Student: The target is a carrier domain-containing protein from a Deltaproteobacteria bacterium: MPKDHVQQVVLKHLHRLIPETAAAPVRLDAPLNELGVDSLDLLDVTSHAMMELGVKLPRSEVSGIKRLQDIIDALDRAQNNPETSAQ

The starting binder is a nanobody, numbered sequentially along its chain: QVQLVESGGGLVQAGGSLRLSCAASGFTLRDKVVRWYRQAPGKEREWVAAIRVGTGATYYADSVKGRFTISRDNAKNTVYLQMNSLKPEDTAVYYCNVKAIGWDGRRYVYWGQGTQVTVSA

Backbone model:
Amino acid sequence: MPKDHVQQVVLKHLHRLIPETAAAPVRLDAPLNELGVDSLDLLDVTSHAMMELGVKLPRSEVSGIKRLQDIIDALDRAQNNPETSAQ
Amino acid sequence: QVQLVESGGGLVQAGGSLRLSCAASGFTLRDKVVRWYRQAPGKEREWVAAIRVGTGATYYADSVKGRFTISRDNAKNTVYLQMNSLKPEDTAVYYCNVKAIGWDGRRYVYWGQGTQVTVSA
């Protein structure tokens, strides 16, 4: 239930900010660079998702993300454990 | 001083073709993604196509696949949208869009003024 919501929020911002990602089926396990998502796009998508979900991730966790699933997992963990995500 | 300028719009009969241009001045497109959007009267702005100018990779909305082709000319700092087999539902103002990092390190989003495309039945 909460993870489905996290996924919906992430995909919404991904498609809004990088609309070409909606042009073909998006595999959650596909590397982001194969989707045409560069590091600025990744920060942009993650930042908007963090704001909507009311969670924070350290920039160091965001910079290591390679797959869309990694963003979803990190935000889901932070949503369920907000004190640990604030570091 | 930073500008995106669209051109090439006009009136065309269904089945016809137009080529739109998006020319940039004040910055280079080579390391950018250029996106085309369109907005018909009374509708939300919708994405049409994109090109990652550095690699040449192209992407299209389902509604235009097979009819529209996005391309680049790095020497002219310009991206083109070739629109073939035009339909009345393609009638809209077409905009190009670029995200860039400014000299101050901040992220900026640039839009052109738009160019009108009208497709008559």
């Amino acid at each position: 239930m909460p993870k489905d919501h996290v996924q919906q929020v992430v995909l919404k911002h991904l498609h809004r900010l990088i609309p070409e990602t909606a042009a073909a089926p998006v595999r959650l396990d596909a590397p982001l660079n194969e989707l045409g998502v560069d590091s600025l796009d990744l920060l942009d998508v993650t930042s908007h998702a963090m704001m909507e979900l009311g969670v924070k991730l350290p920039r160091s966790e965001v910079s290591g993300i390679k797959r869309l699933q990694d963003i979803i997992d990190a935000l889901d963990r932070a949503q369920n454990n907000p004190e640990t995500s604030a570091q | 001083q930073v500008q995106l300028v669209e051109s090439g719009g006009g009136l065309v009969q269904a089945g016809g073709s137009l080529r739109l241009s998006c020319a940039a001045s004040g910055f280079t497109l080579r390391d950018k993604v250029v996106r085309w959007y369109r907005q018909a009267p009374g509708k939300e702005r919708e994405w049409v196509a994109a090109i990652r100018v550095g690699t040449g990779a192209t992407y299209y909305a389902d509604s235009v696949k097979g009819r529209f082709t996005i391309s680049r000319d790095n020497a002219k700092n310009t991206v083109y949208l070739q629109m073939n087999s035009l339909k009345p539902e393609d009638t809209a103002v077409y905009y190009c869009n670029v995200k860039a990092i400014g000299w101050d390190g901040r992220r900026y989003v640039y839009w052109g003024q738009g160019t009108q495309v009208t497709v008559s039945a």

Where do they meet?

Tutor: The structures and outcomes discussed here are a model's predictions, and none is verified by measurement. The target site mixes acidic and nonpolar residues. Binder Arg35 in CDR1 forms a salt bridge with target Glu20 and rests against Pro19. The binder's framework Trp47 covers both, along with target Ala23, while Ala50 and Tyr59 in CDR2 also touch Glu20. From CDR3, Lys99 pairs with target Asp41, and Arg107 with target Asp44.

Student: The first step changes binder Lys99 to Glu and Ile101 to Arg. The lysine pairs with target Asp41, and the isoleucine grazes Leu40. What happens?

Tutor: The modelled interface deteriorates, so the starting design remains the running best. The variant has no reliable placement. Glutamate may repel target Asp41, though the two substitutions cannot be judged separately.

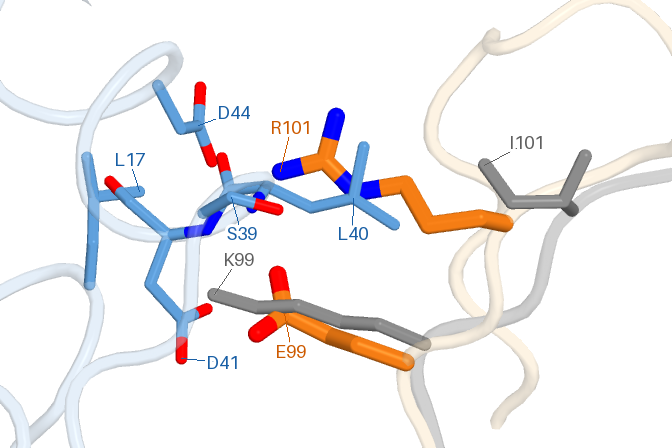
Lys99 to Glu and Ile101 to Arg are overlaid on the earlier pose near target Leu40 and Asp41, with old side chains gray, new ones orange and target residues blue. Each close-up shows one of several predicted models, with close polar atoms joined by dashes; some don't hold up in repeat predictions, and the text doesn't count them.

Student: What about binder Arg35 to Asn with Arg52 to His? Arg35 meets target Pro19 and Glu20, while Arg52, in CDR2, just brushes Gly36.

Tutor: The pair is predicted to destabilize the complex greatly and is dropped. The new contacts are uncertain, but short, neutral asparagine cannot form a salt bridge, which is a plausible cause.

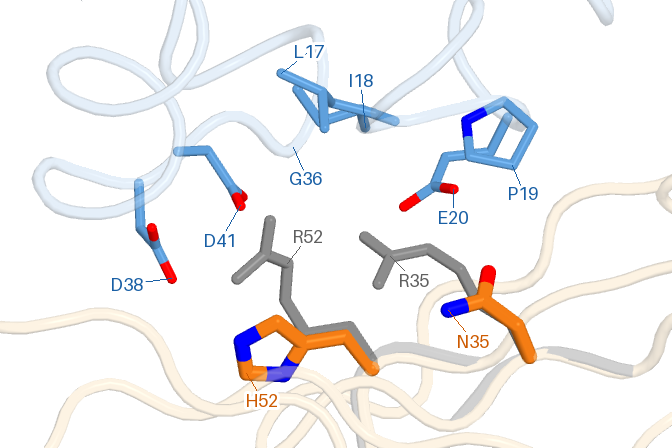
Arg35 to Asn and Arg52 to His are overlaid near target Glu20 and Gly36.

Student: Suppose the binder takes Arg52 to Phe and Tyr59 to Ser, replacing the arginine near target Gly36 and the ring against Glu20.

Tutor: The modelled interface deteriorates sharply, and neither substitution stays. No dependable pose emerges. Serine may be too small to replace the ring's contact, although phenylalanine could contribute too.

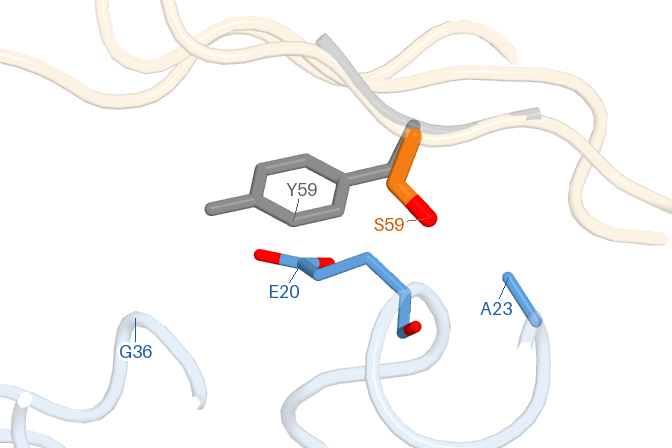
Tyr59 to Ser is superimposed near target Glu20 and Ala23.

Student: And binder Arg52 to Tyr with Ala57 to Ser? Arg52 skims target Gly36, and Ala57, also in CDR2, has no consistent partner.

Tutor: The modelled interface improves, making this the running best. Tyr52 lies against target Glu20 and hydrogen-bonds to it, while Ser57 makes no lasting contact. Elsewhere, binder Val33 gains contact with target Asp38, Arg35 adds a salt bridge to target Asp41, and Lys99 reaches target Leu40, though Ala50 loses its packing against Glu20. Tyrosine probably matters more, since its hydroxyl suits a carboxylate, but neither substitution is tested alone.

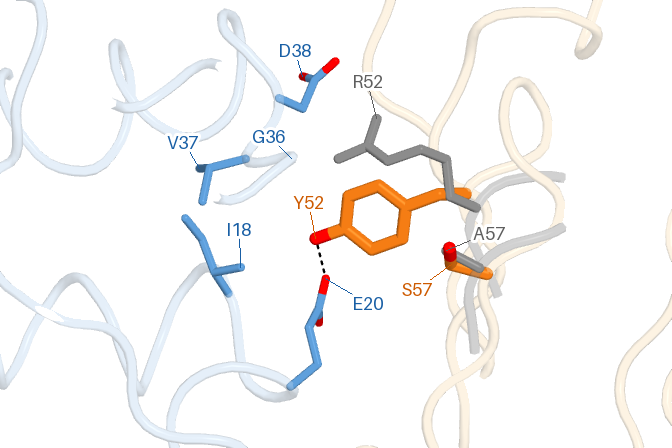
Arg52 to Tyr and Ala57 to Ser appear with target Glu20, Gly36 and Asp38.

Student: Next come binder Arg35 to Gln, Tyr52 to Arg and Arg107 to Ser. On the target, Arg35 bridges Glu20 and Asp41, Tyr52 bonds to Glu20, and Arg107 meets Leu40 and Asp44. How does that fare?

Tutor: Together they are predicted to destabilize the complex severely, so the running best stands. The pose is unresolved, perhaps because several partners of the target's acids change at once.

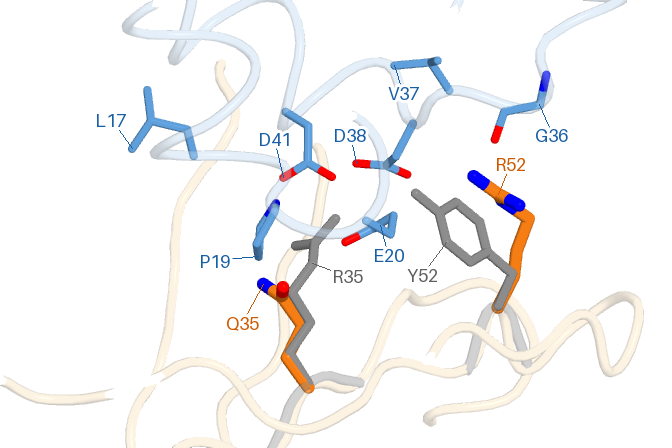
Arg35 to Gln and Tyr52 to Arg are overlaid near target Glu20 and Asp41.

Student: What of binder Val33 to Thr, in CDR1, and Tyr59 to Glu? The old residues touch target Asp38 and Glu20, respectively.

Tutor: There is a large deterioration in the modelled interface, and both are discarded. Without a trustworthy pose, one can only suspect repulsion between the new glutamate and target Glu20, or a cost of burying threonine's hydroxyl.

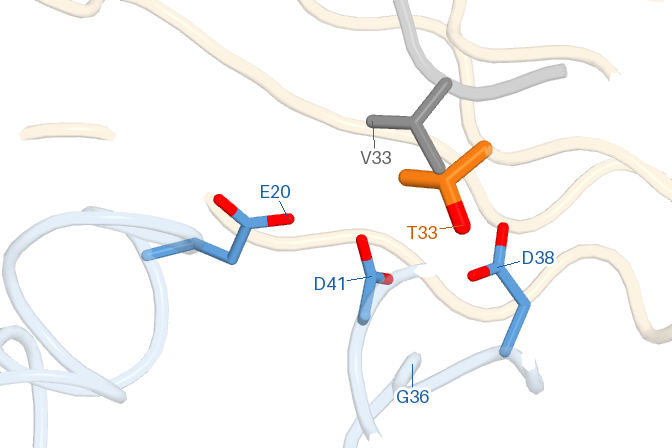
Val33 to Thr is shown with target Asp38 and Asp41.

Student: How about binder Arg35 to Lys and Tyr59 to Arg? Both old residues contact target Glu20, and Arg35 also meets Pro19 and Asp41.

Tutor: This step is predicted to destabilize the complex strongly and is not kept. The binder's placement is unclear, but positive charge alone seems insufficient. Lysine lacks arginine's broad guanidinium group for spanning acids, and position 59 may prefer a ring.

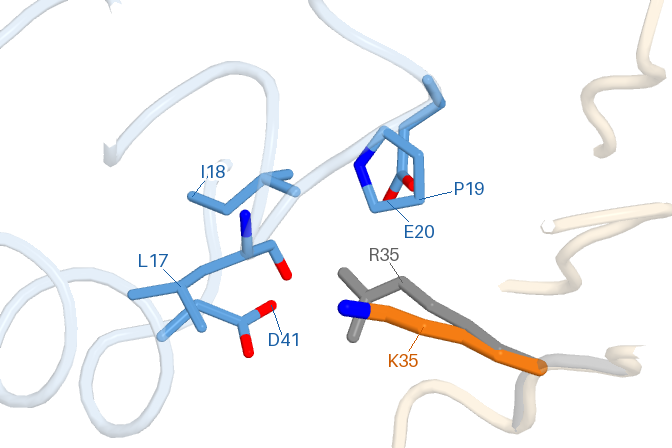
Arg35 to Lys is superimposed near target Pro19, Glu20 and Asp41.

Student: Now take binder Tyr52 to Phe, Ala100 to Ser and Arg107 to Leu. Tyr52 bonds to target Glu20, Ala100 in CDR3 grazes Leu40, and Arg107 contacts Leu40 and Asp44.

Tutor: The modelled interface deteriorates greatly, leaving the running best unchanged. No clear pose is available. Phenylalanine lacks the hydroxyl that bonds to target Glu20, a plausible cost, though the accompanying substitutions may share the blame.

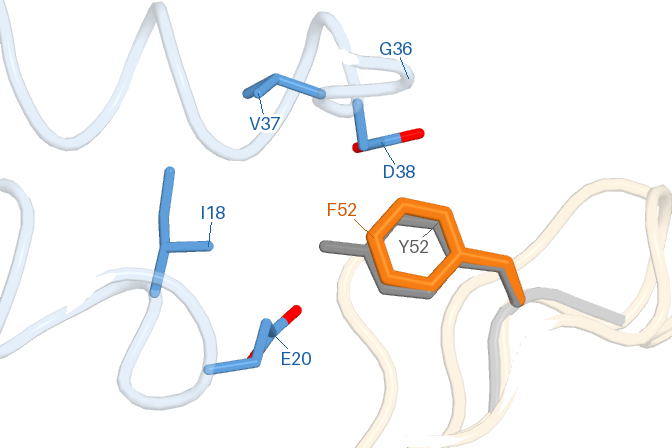
Tyr52 to Phe is overlaid near target Glu20 and Gly36.

Student: What follows from binder Tyr52 to Ala and Tyr59 to Ser, where both rings lie against target Glu20?

Tutor: A large destabilization is predicted, and the tyrosines stay. The geometry is uncertain, but such small side chains would probably leave target Glu20 without much of its packing or the hydrogen bond from position 52.

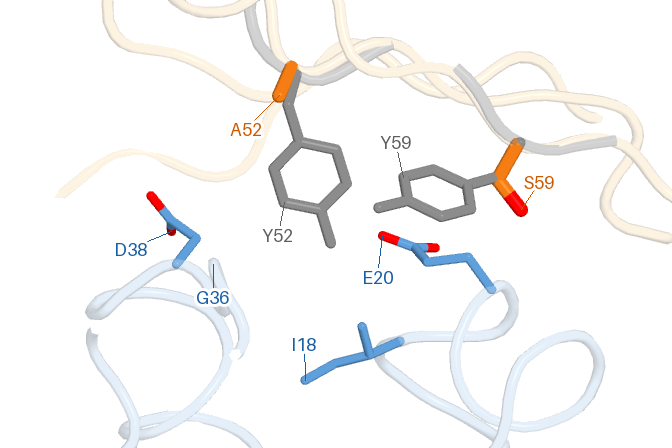
Tyr52 to Ala and Tyr59 to Ser are superimposed near target Glu20.

Student: Then there is binder Ile101 to Arg with Arg107 to Val. Both old residues rest against target Leu40, and Arg107 forms a salt bridge with Asp44.

Tutor: These are predicted to stabilize the complex, and both enter the running best. Arg101 keeps the contact with target Leu40, Val107 touches Leu40 and Leu43, and binder Lys99 gains a hydrogen bond to the backbone of target Leu17. Valine may suit the leucines well enough to offset the lost salt bridge, while arginine's hydrocarbon stem can still provide packing.

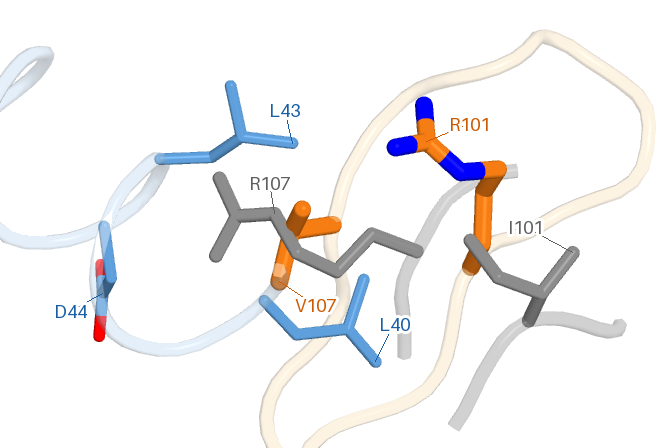
Ile101 to Arg and Arg107 to Val appear beside target Leu40, Leu43 and Asp44.

Student: What about binder Thr55 to Ser, Tyr59 to His and Val109 to Thr? Thr55 in CDR2 has no regular partner, Tyr59 touches target Glu20, and Val109 in CDR3 brushes target Asp44.

Tutor: The modelled interface improves, and all three carry forward. His59 keeps a ring against target Glu20, Ser55 still lacks a steady contact, and Thr109 only skims Asp44. Binder Lys99 loses its packing against target Leu40. These contacts do not explain the gain.

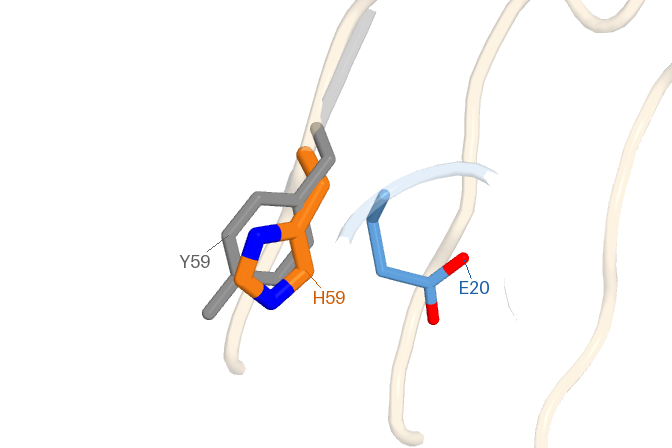
Tyr59 to His is shown beside target Glu20.

Student: Consider binder Tyr52 to Glu and Lys99 to Leu. Tyr52 bonds to target Glu20, while Lys99 now bridges target Asp41 and Asp44 and bonds to the Leu17 backbone.

Tutor: That combination is predicted to destabilize the complex greatly and is set aside. It cannot be placed reliably. Leucine can make none of lysine's polar side-chain interactions, and glutamate probably repels target Glu20.

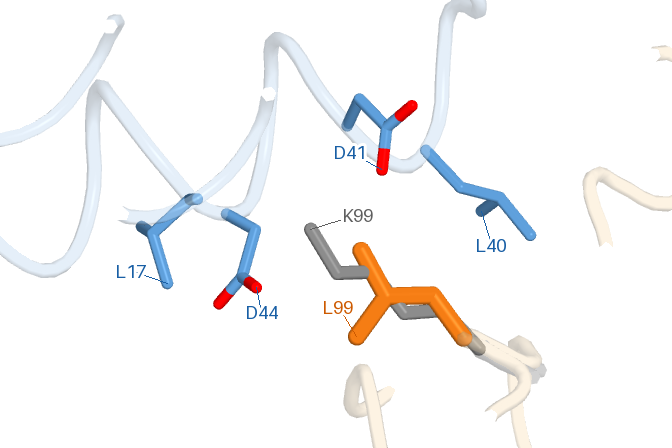
Lys99 to Leu is overlaid near target Leu17, Asp41 and Asp44.

Student: And binder Arg35 to Trp with Ala100 to Leu? The arginine meets target Pro19, Glu20 and Asp41, while the alanine hardly reaches Leu40.

Tutor: Here the modelled interface deteriorates severely, so neither is retained. There is no convincing pose to inspect. Tryptophan gives up the salt bridges, and either larger side chain might crowd the site.

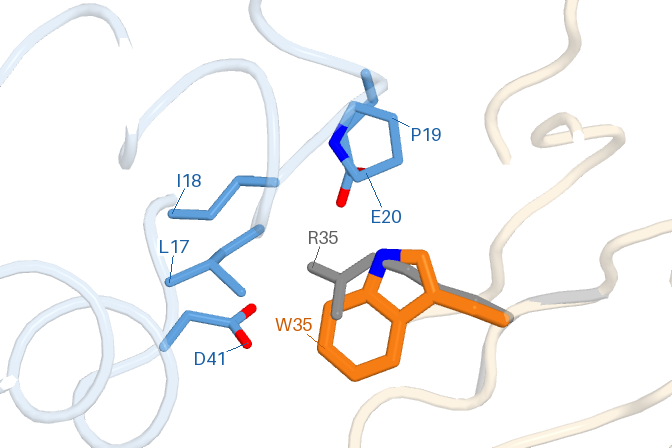
Arg35 to Trp is superimposed near target Pro19, Glu20 and Asp41.

Student: What happens with binder Arg101 to Thr and Val107 to Arg? Arg101 lies against target Leu40, and Val107 currently against Leu43 and Asp44.

Tutor: The prediction is a large destabilization, and the running best holds. Arg107 regains its salt bridge with target Asp44 and touches both leucines, while binder Tyr52 adds contact with target Val37. However, Thr101 scarcely reaches Leu40, and binder Lys99 loses its bond to the target Leu17 backbone. Those losses may outweigh the gains, so an extra salt bridge need not mean a better design.

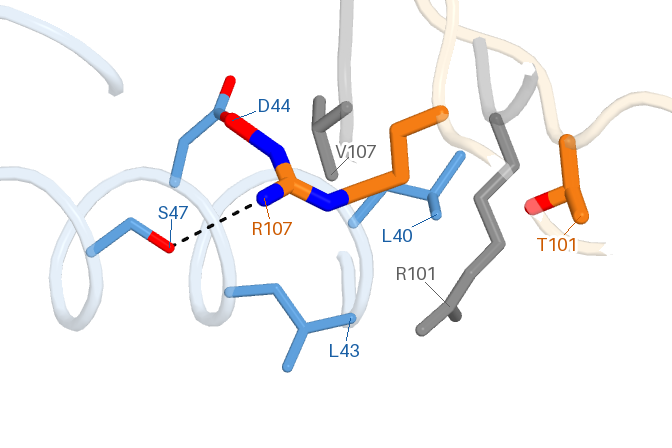
Arg101 to Thr and Val107 to Arg appear with target Leu40, Leu43 and Asp44.

Student: How do binder Ala50 to Arg and Tyr52 to Asn fare? Ala50 only grazes target Glu20, whereas Tyr52 presses against it and bonds to it.

Tutor: The modelled interface deteriorates, and the pair is dropped. Arg50 forms a salt bridge with target Glu20 and bonds to the Gly36 backbone. Binder Tyr37 gains contact with target Pro19, and Arg101 with target Leu43. Yet Asn52 has no steady partner, His59 loses target Glu20, and Lys99 loses packing against target Asp41. The new arginine apparently cannot compensate for the lost ring contacts.

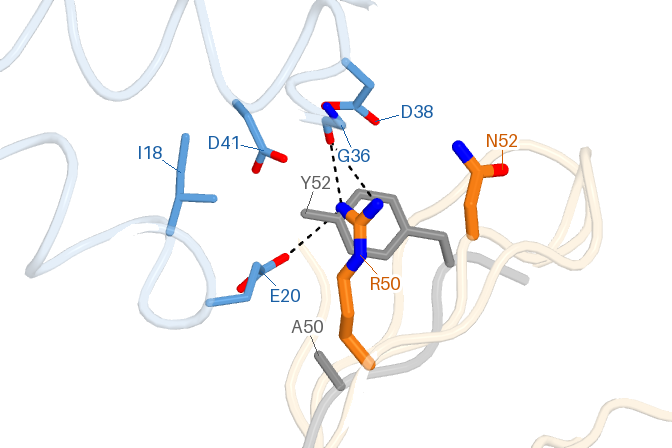
Ala50 to Arg and Tyr52 to Asn are shown with target Glu20 and Gly36.

Student: Suppose binder Tyr52 to Trp comes with Lys99 to Ala. The tyrosine bonds to target Glu20, and the lysine engages Leu17, Asp41 and Asp44.

Tutor: They are predicted to destabilize the complex strongly, and neither carries forward. The arrangement is uncertain. Alanine removes a charge that probably anchors the binder to the aspartates, so tryptophan's own effect cannot be read.

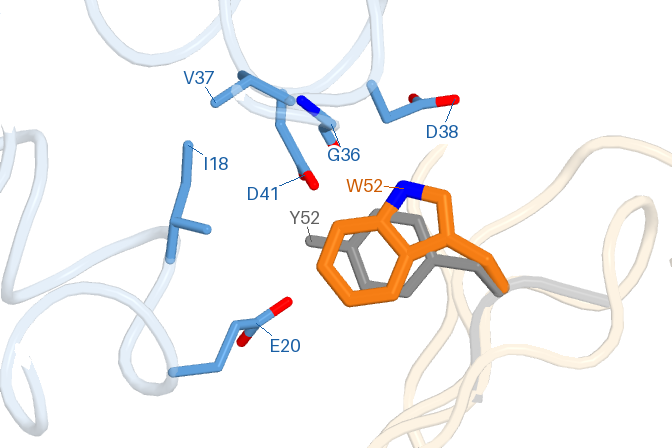
Tyr52 to Trp is overlaid near target Glu20 and Val37.

Student: What about binder Arg35 to Tyr, Tyr52 to Asp and Arg101 to Lys? On the target, Arg35 meets Pro19, Glu20 and Asp41, Tyr52 bonds to Glu20, and Arg101 touches Leu40.

Tutor: The modelled interface deteriorates sharply, and the running best is unchanged. No pose is dependable, but removing a positive charge and adding a negative one near target Glu20 is likely unfavorable.

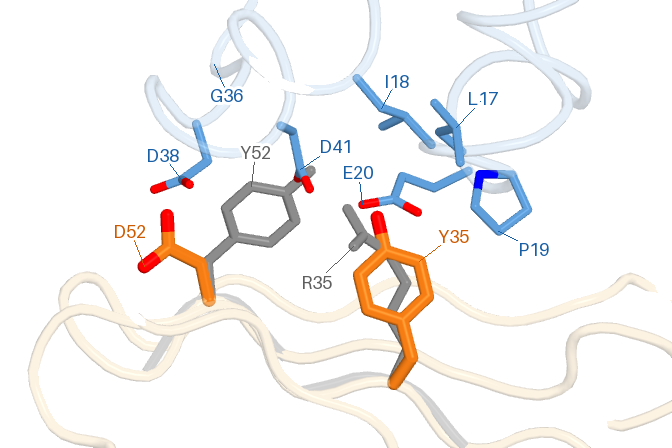
Arg35 to Tyr and Tyr52 to Asp are superimposed near target Glu20 and Asp41.

Student: Which design is best overall?

Tutor: It carries Arg52 to Tyr, Thr55 to Ser, Ala57 to Ser, Tyr59 to His, Ile101 to Arg, Arg107 to Val and Val109 to Thr. Its interface is confidently modelled and greatly improved over the start. Its sequence is: QVQLVESGGGLVQAGGSLRLSCAASGFTLRDKVVRWYRQAPGKEREWVAAIYVGSGSTHYADSVKGRFTISRDNAKNTVYLQMNSLKPEDTAVYYCNVKARGWDGRVYTYWGQGTQVTVSA

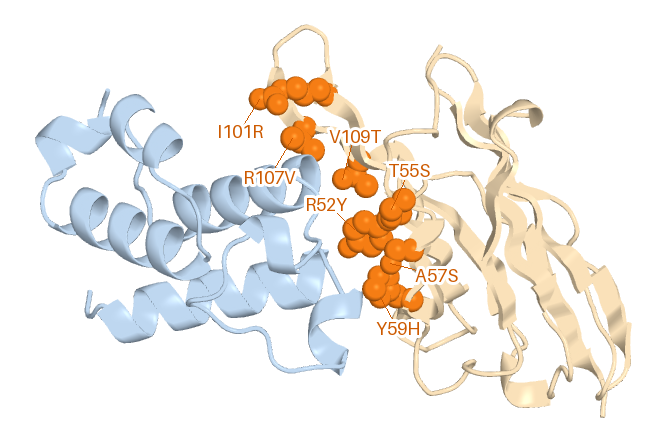
The whole final complex shows the target in pale blue, the binder in pale orange and side chains that differ from the start as orange spheres.

Student: So what does this target want from a binder?

Tutor: The predictions favor well-placed positive charges: binder Arg35 between target Glu20 and Asp41, and binder Lys99 reaching target Asp41, Asp44 and the Leu17 backbone. Around target Glu20 they favor rings, namely binder Trp47, a hydrogen-bonding Tyr52, and histidine or tyrosine at 59. Binder Val33 rests against target Asp38, while the pairing of Arg101 and Val107 covers target Leu40 and Leu43.

They disfavor designs that replace binder Arg35 or Lys99, put acidic or small side chains at 52 or 59, or trade existing packing and hydrogen bonds for another salt bridge. Because every step combines substitutions, each preference at a single position remains an inference.